# Fitting a minibinder to a DUF5615 domain

How do you grip a surface that mixes a strand's backbone, greasy side chains and charged arginines? The backbone calls for hydrogen bonds, the greasy groups for a matching shape, and the charges for water or a partner. That is the problem posed by our target, a DUF5615 domain-containing protein from Chromatiaceae.

Here is the target: MRVLLDQGLPRSTVQHLSDQGIDACHVADIGYSRATDETITDLALERGRVIVTLDSDFHRLLAISGANGPSVIRIRREGLRGPEVATLIVRILEQIGDQIEVGAMVTVTEQQVRMHRLPLRPVASKPSRR

Here is our starting minibinder, 89 residues long: SEEERGRRHVVLKRPPRLNPEEGPPDEIELFLVPLNVYREIGRAALEGRGFEETVRKYAAQYEDPEDQEAFILWFQQNRREVIAAERAQ

Every structure and binding effect here is computed, and none is measured. The binder's second strand starts out paired with target residues Gln111 to Met115, while its first strand meets target Arg91. Each design makes replacements in the current lead, initially this starting binder.

## L32F

Binder Leu32, on the second strand, rests against target Gln111, Gln112 and Val113, pairing backbones with Gln111. If you make L32F, predicted binding drops sharply. No reliable bound arrangement emerges; perhaps the ring fits poorly.

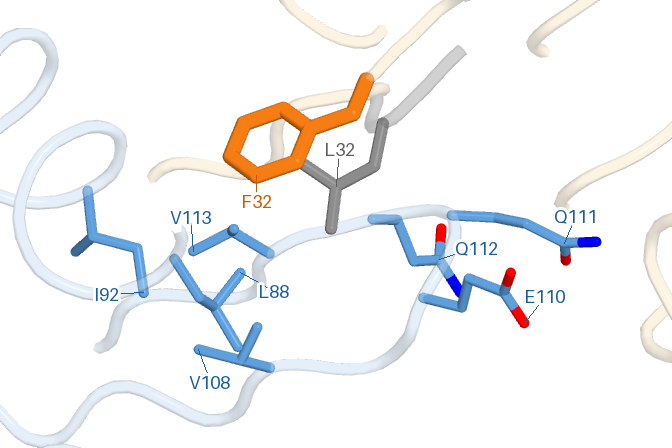
L32F near target Leu88, Ile92 and Gln111 to Val113, with the old side chain gray, the new orange and target residues blue. Dashes in these pictures mark polar contacts in a single prediction; a bond that most other predictions lack is treated as absent in the text.

## E27G+Y62F

Let's talk about E27G+Y62F. Binder Glu27 pairs backbones with target Met115, while loop residue Tyr62 grazes target Gln111 and Gln112. The pair hurts predicted binding. The binder's placement becomes uncertain, possibly because glycine loosens the strand, though neither replacement is tested alone.

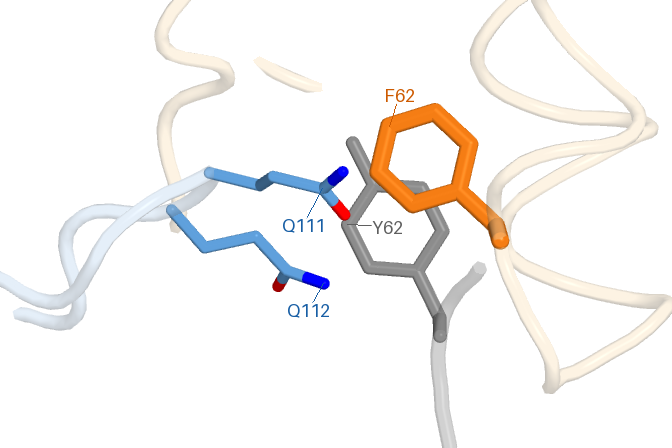
Y62F beside target Gln111 and Gln112.

## P25S+D67W

In the binder, loop residue Pro25 leans on target His116, and helical Asp67 salt-bridges target Arg114. What P25S+D67W does, basically, is leave predicted binding about where it was, so the lead stays. Ser25 makes a backbone hydrogen bond to target Arg117 and Trp67 meets target Gln112, perhaps offsetting the lost bridge.

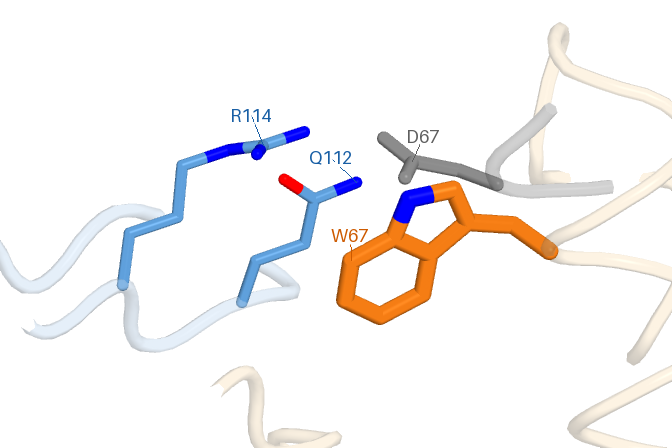
D67W beside target Gln112 and Arg114.

## I28Y+L32Y

Binder Ile28 brushes target Val113 and Arg114, along the strand from Leu32's seat on target Gln111 to Val113. By the calculation, I28Y+L32Y appears to compromise binding severely. There is no dependable complex to inspect, but the rings may crowd the paired strands.

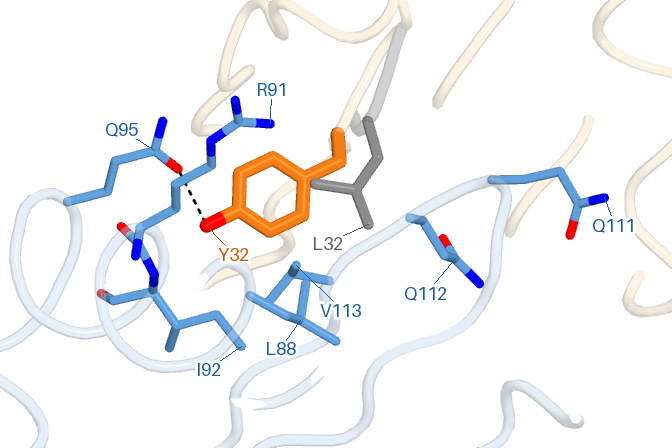
L32Y near target Leu88, Ile92 and Gln111 to Val113.

## I28P+R79P

Binder Ile28 has only that light contact, and helical Arg79 has no lasting one. If you make I28P+R79P, modelled binding goes down. Pro28 lies against target Gln112 and Arg114, while Pro79 stays unengaged. Proline lacks an amide hydrogen and could disturb either strand or helix.

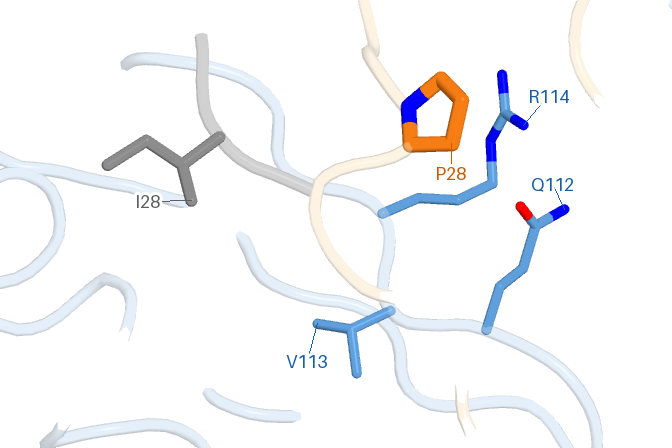
I28P beside target Gln112 to Arg114, with the old binder overlaid on the new pose.

## F31S+L32E

Let's talk about F31S+L32E. Binder Phe31 skims target Gln111 and Gln112, which neighbouring Leu32 contacts more fully. Predicted binding suffers badly. No convincing placement remains; burying a charge in leucine's place may be costly, as may losing the phenylalanine.

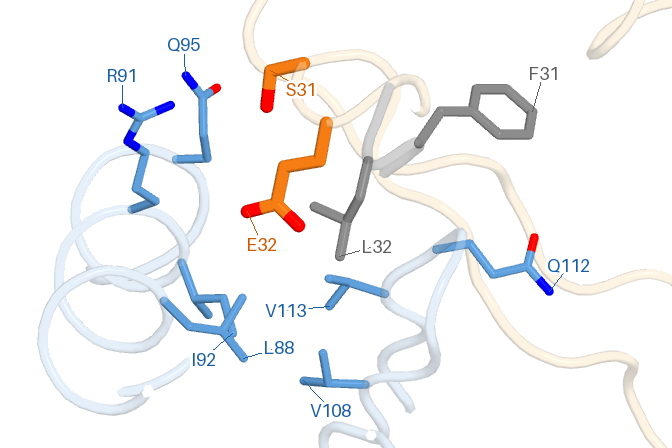
F31S+L32E overlaid on the earlier pose, near target Leu88, Ile92, Val108 and Val113.

## L30M+E63P

Binder Leu30 nestles against target Gln95, Ile96 and Val113, while loop residue Glu63 has no regular target partner. What L30M+E63P does is boost predicted binding greatly, making this the current lead.

Met30 retains the Ile96 and Val113 contacts, including the backbone bond to Val113. Binder Val11 and Lys13 now engage target Gln95, and binder Asp26 pairs backbones with target Arg117, although Glu27 loses its bond to target Met115. Flexible methionine may let the strands settle, or proline may steady the loop; we cannot divide the credit.

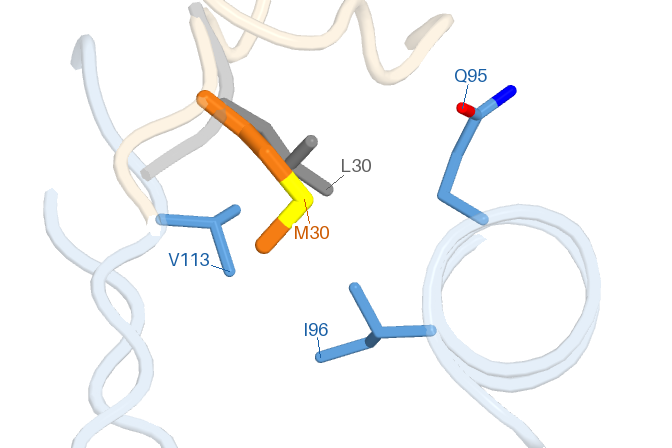
L30M against target Gln95, Ile96 and Val113.

## D26Y+P63Q

In the binder's loops, Asp26 holds the backbone of target Arg117, and Pro63 just reaches target Gln111. By the calculation, D26Y+P63Q appears to compromise binding. Tyr26 lies along target Arg114 to His116, and Gln63 has no lasting contact. Binder Val11 loses its hydrogen bond to target Gln95, and Glu27 its bridge to target Arg114, which may outweigh the added packing.

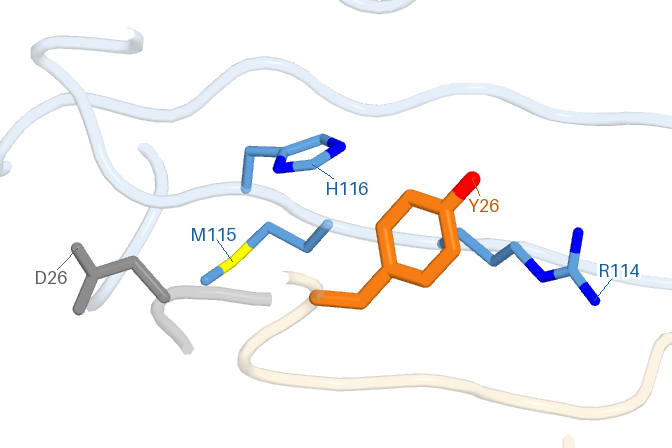
D26Y beside target Arg114 to His116, with the old binder overlaid on the new pose.

## E29L+M30L

Binder Glu29 salt-bridges target Arg114, and Met30 rests on target Ile96 and Val113. If you make E29L+M30L, predicted binding stays roughly put, and so does the lead. The binder shifts, placing Leu29 against target Gln112 and Arg114, and Leu30 against target Gln95 and Val113. Binder Asp67 picks up a bridge to Arg114, perhaps compensating.

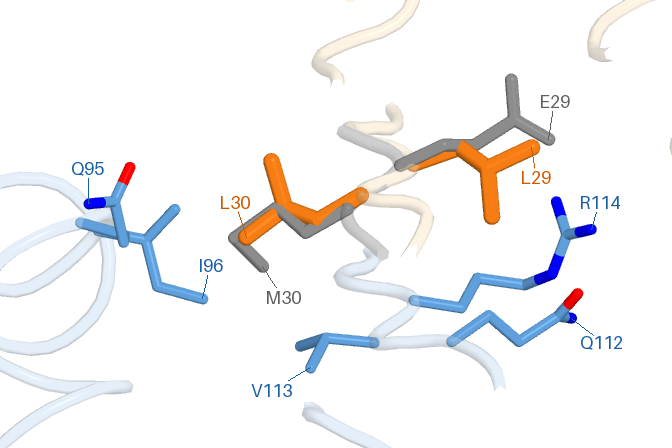
E29L+M30L near target Gln95, Ile96 and Gln112 to Arg114.

## K13E+E27L

Let's talk about K13E+E27L. Binder Lys13, on the first strand, hydrogen-bonds to target Gln95's backbone; Glu27 bridges to target Arg114 and touches His116. The pair hurts predicted binding greatly. No trustworthy arrangement results, plausibly because both strands give up polar anchors.

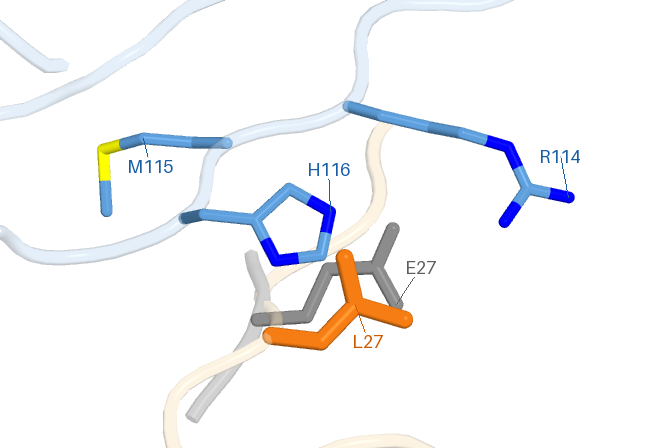
E27L beside target Arg114, Met115 and His116.

## L32M

Binder Leu32 now touches target Arg77 as well as Gln111 to Val113. What L32M does is cut predicted binding drastically. The complex becomes uncertain. Since methionine is also greasy and similar in size, leucine's branched shape probably matters.

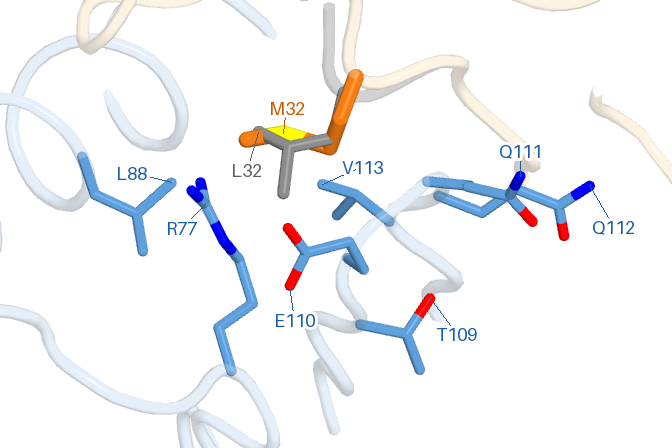
L32M near target Arg77, Leu88 and Thr109 to Val113.

## K13L+Q61E

Binder Lys13 both touches and hydrogen-bonds to target Gln95, while helical Gln61 grazes target Gln111. By the calculation, K13L+Q61E appears to boost binding, and it becomes the current lead. Leu13 still lies against Gln95, and Glu61 makes a backbone hydrogen bond to Gln111. Either could help, as could a more negative binder facing this arginine-rich site.

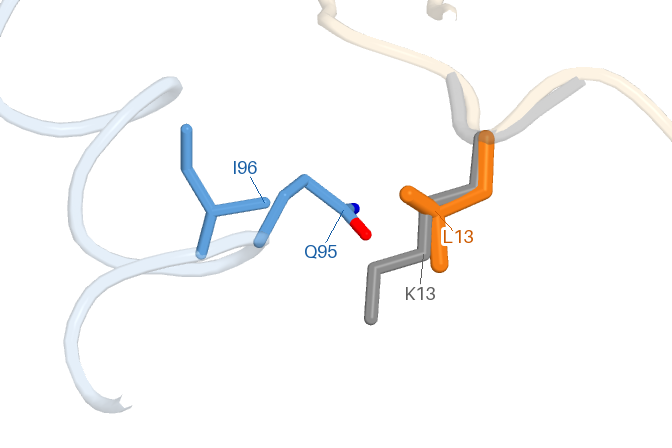
K13L beside target Gln95 and Ile96.

## V11R+L32F

Binder Val11 contacts target Arg91 and Gln95, and Leu32 keeps its seat by target Arg77 and Gln111 to Val113. If you make V11R+L32F, predicted binding plunges. Phe32 reaches target Leu88 and Val108, but the binder shifts, Arg11 disengages and binder Arg7 loses its bridge to target Glu84. Accommodating the ring may cost contacts elsewhere.

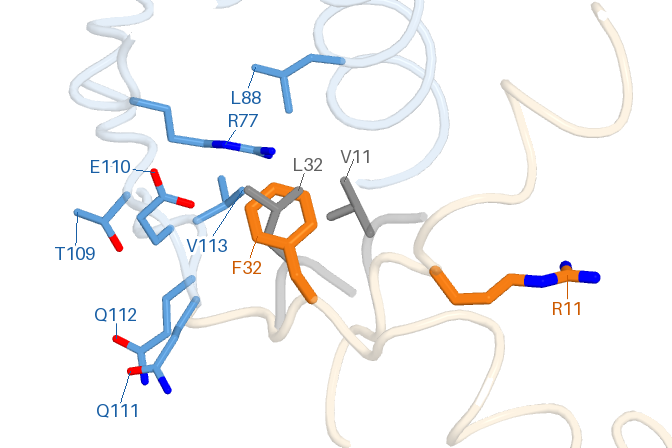
V11R+L32F, with target Arg77, Leu88 and Thr109 to Val113.

## F31T+L32Y

Let's talk about F31T+L32Y. Binder Phe31 brushes target Gln111, whose backbone pairs with Leu32. Modelled binding suffers heavily. Tyr32 hydrogen-bonds to target Thr109's backbone, but the Gln111 pairing disappears, suggesting that the larger residue displaces this end of the strand.

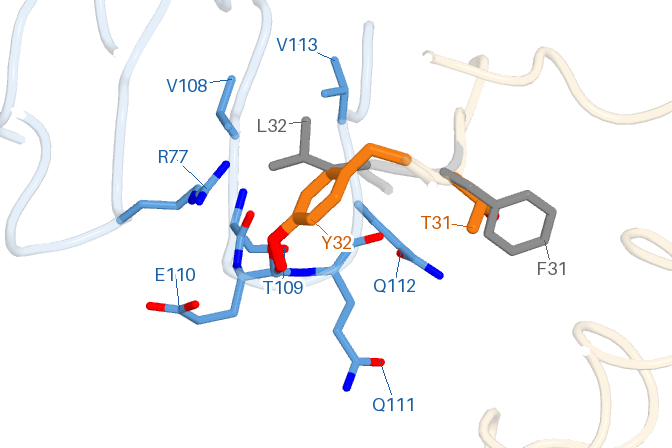
F31T+L32Y near target Arg77 and Val108 to Val113.

## E29L+M30L, with Leu13 and Glu61 present

Binder Glu29 still bridges to target Arg114, and Met30 still meets target Ile96 and Val113. What E29L+M30L does here is reduce predicted binding. Both leucines find packing partners, but the binder moves and its Arg7 yields target Glu84 to its Arg8. The same pair was roughly neutral earlier, so its cost seems to depend on the surrounding sequence.

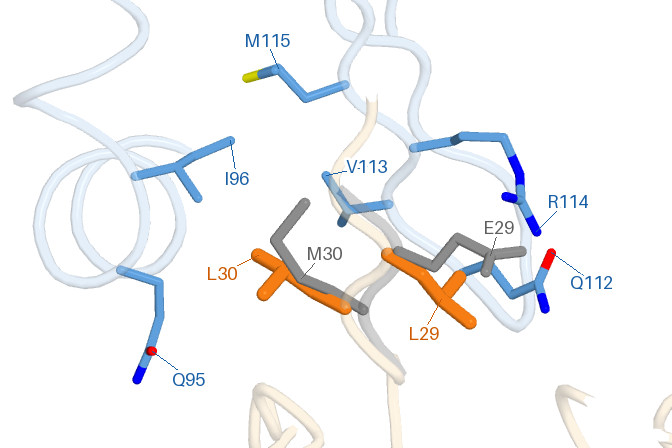
E29L+M30L near target Gln95, Ile96 and Gln112 to Met115.

## V11P+E29K

Binder Val11 makes a backbone hydrogen bond to target Gln95, and Glu29 balances the charge of target Arg114. By the calculation, V11P+E29K appears to compromise binding. Pro11 loses steady contact, and Lys29 puts positive charge beside Arg114. Both the missing bond and the repulsion are plausible causes.

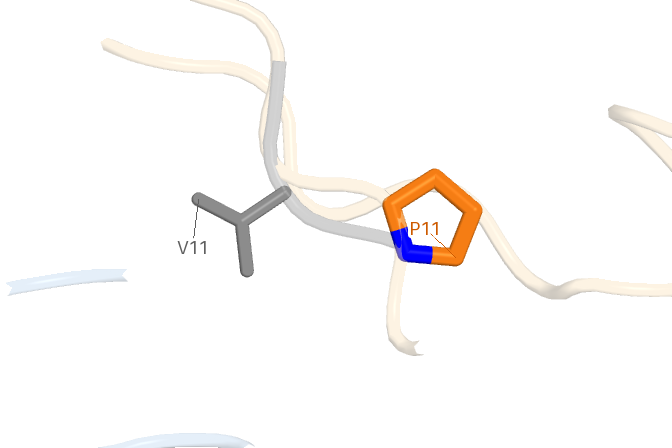
V11P, with the old binder overlaid on the new pose and no target residue near enough to draw.

## R5L

Binder Arg5, in the first helix, has no persistent target contact. If you make R5L, predicted binding goes up, and this becomes the current lead. Leu5 has no such contact either, so the contacts do not explain the gain.

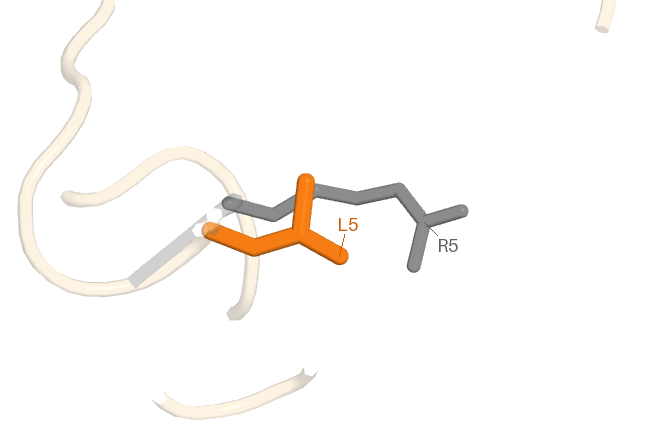
R5L, with no target residue near enough to draw.

## D26N

Let's talk about D26N. Binder Asp26 pairs backbones with target Arg117. The replacement leaves predicted binding essentially unchanged, and the lead stays. Asn26 makes the same bond, which presumably needs no side-chain charge.

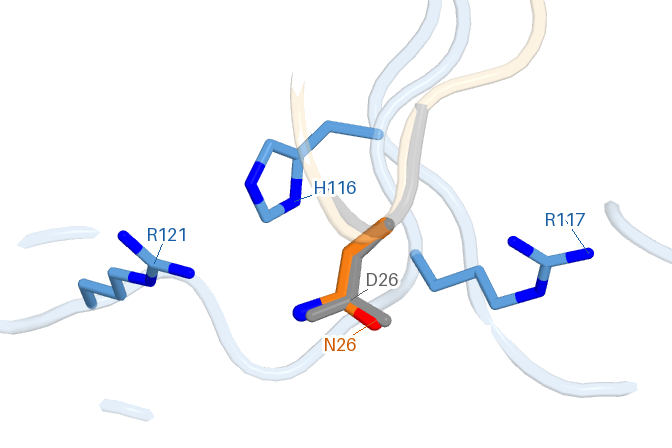
D26N near target His116, Arg117 and Arg121.

## R5L+K13L+L30M+Q61E+E63P

The best design overall carries these replacements and is predicted to bind far better than the start: SEEELGRRHVVLLRPPRLNPEEGPPDEIEMFLVPLNVYREIGRAALEGRGFEETVRKYAAEYPDPEDQEAFILWFQQNRREVIAAERAQ

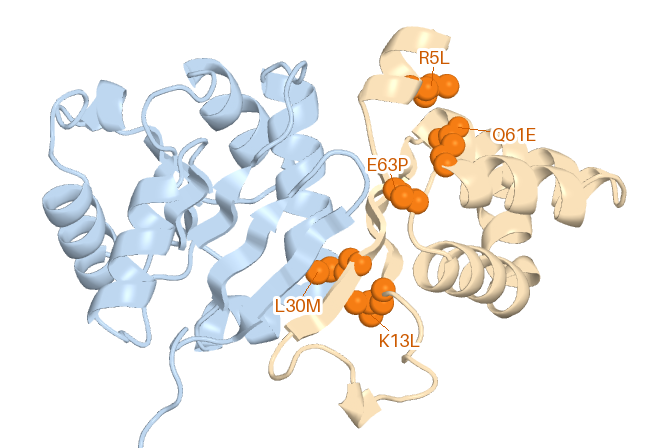
The final complex, with the target pale blue, the binder pale orange and side chains that differ from the start as orange spheres.

So what does this target want? The predictions favor a binder that pairs its backbone at positions 26, 28, 30 and 32 with target Arg117, Met115, Val113 and Gln111. The clearest preference is leucine at 32: phenylalanine and methionine each fare much worse alone, as do combinations containing tyrosine or glutamate. Greasy Ile28 and Met30 cover target Ile96, acidic Glu29 meets target Arg114, and position 26 accepts aspartate or asparagine.

Around that strand, the favored binder sets nonpolar Val11 and Leu13 against target Gln95, Arg7 against target Glu84, and Glu61 by target Gln111. It also keeps Leu5 and Pro63, whose roles remain unclear. Above all, the predictions argue against replacing binder Leu32. More tentatively, since these changes come in pairs, they argue against proline or glycine in the binding strands and positive charge facing target Arg114.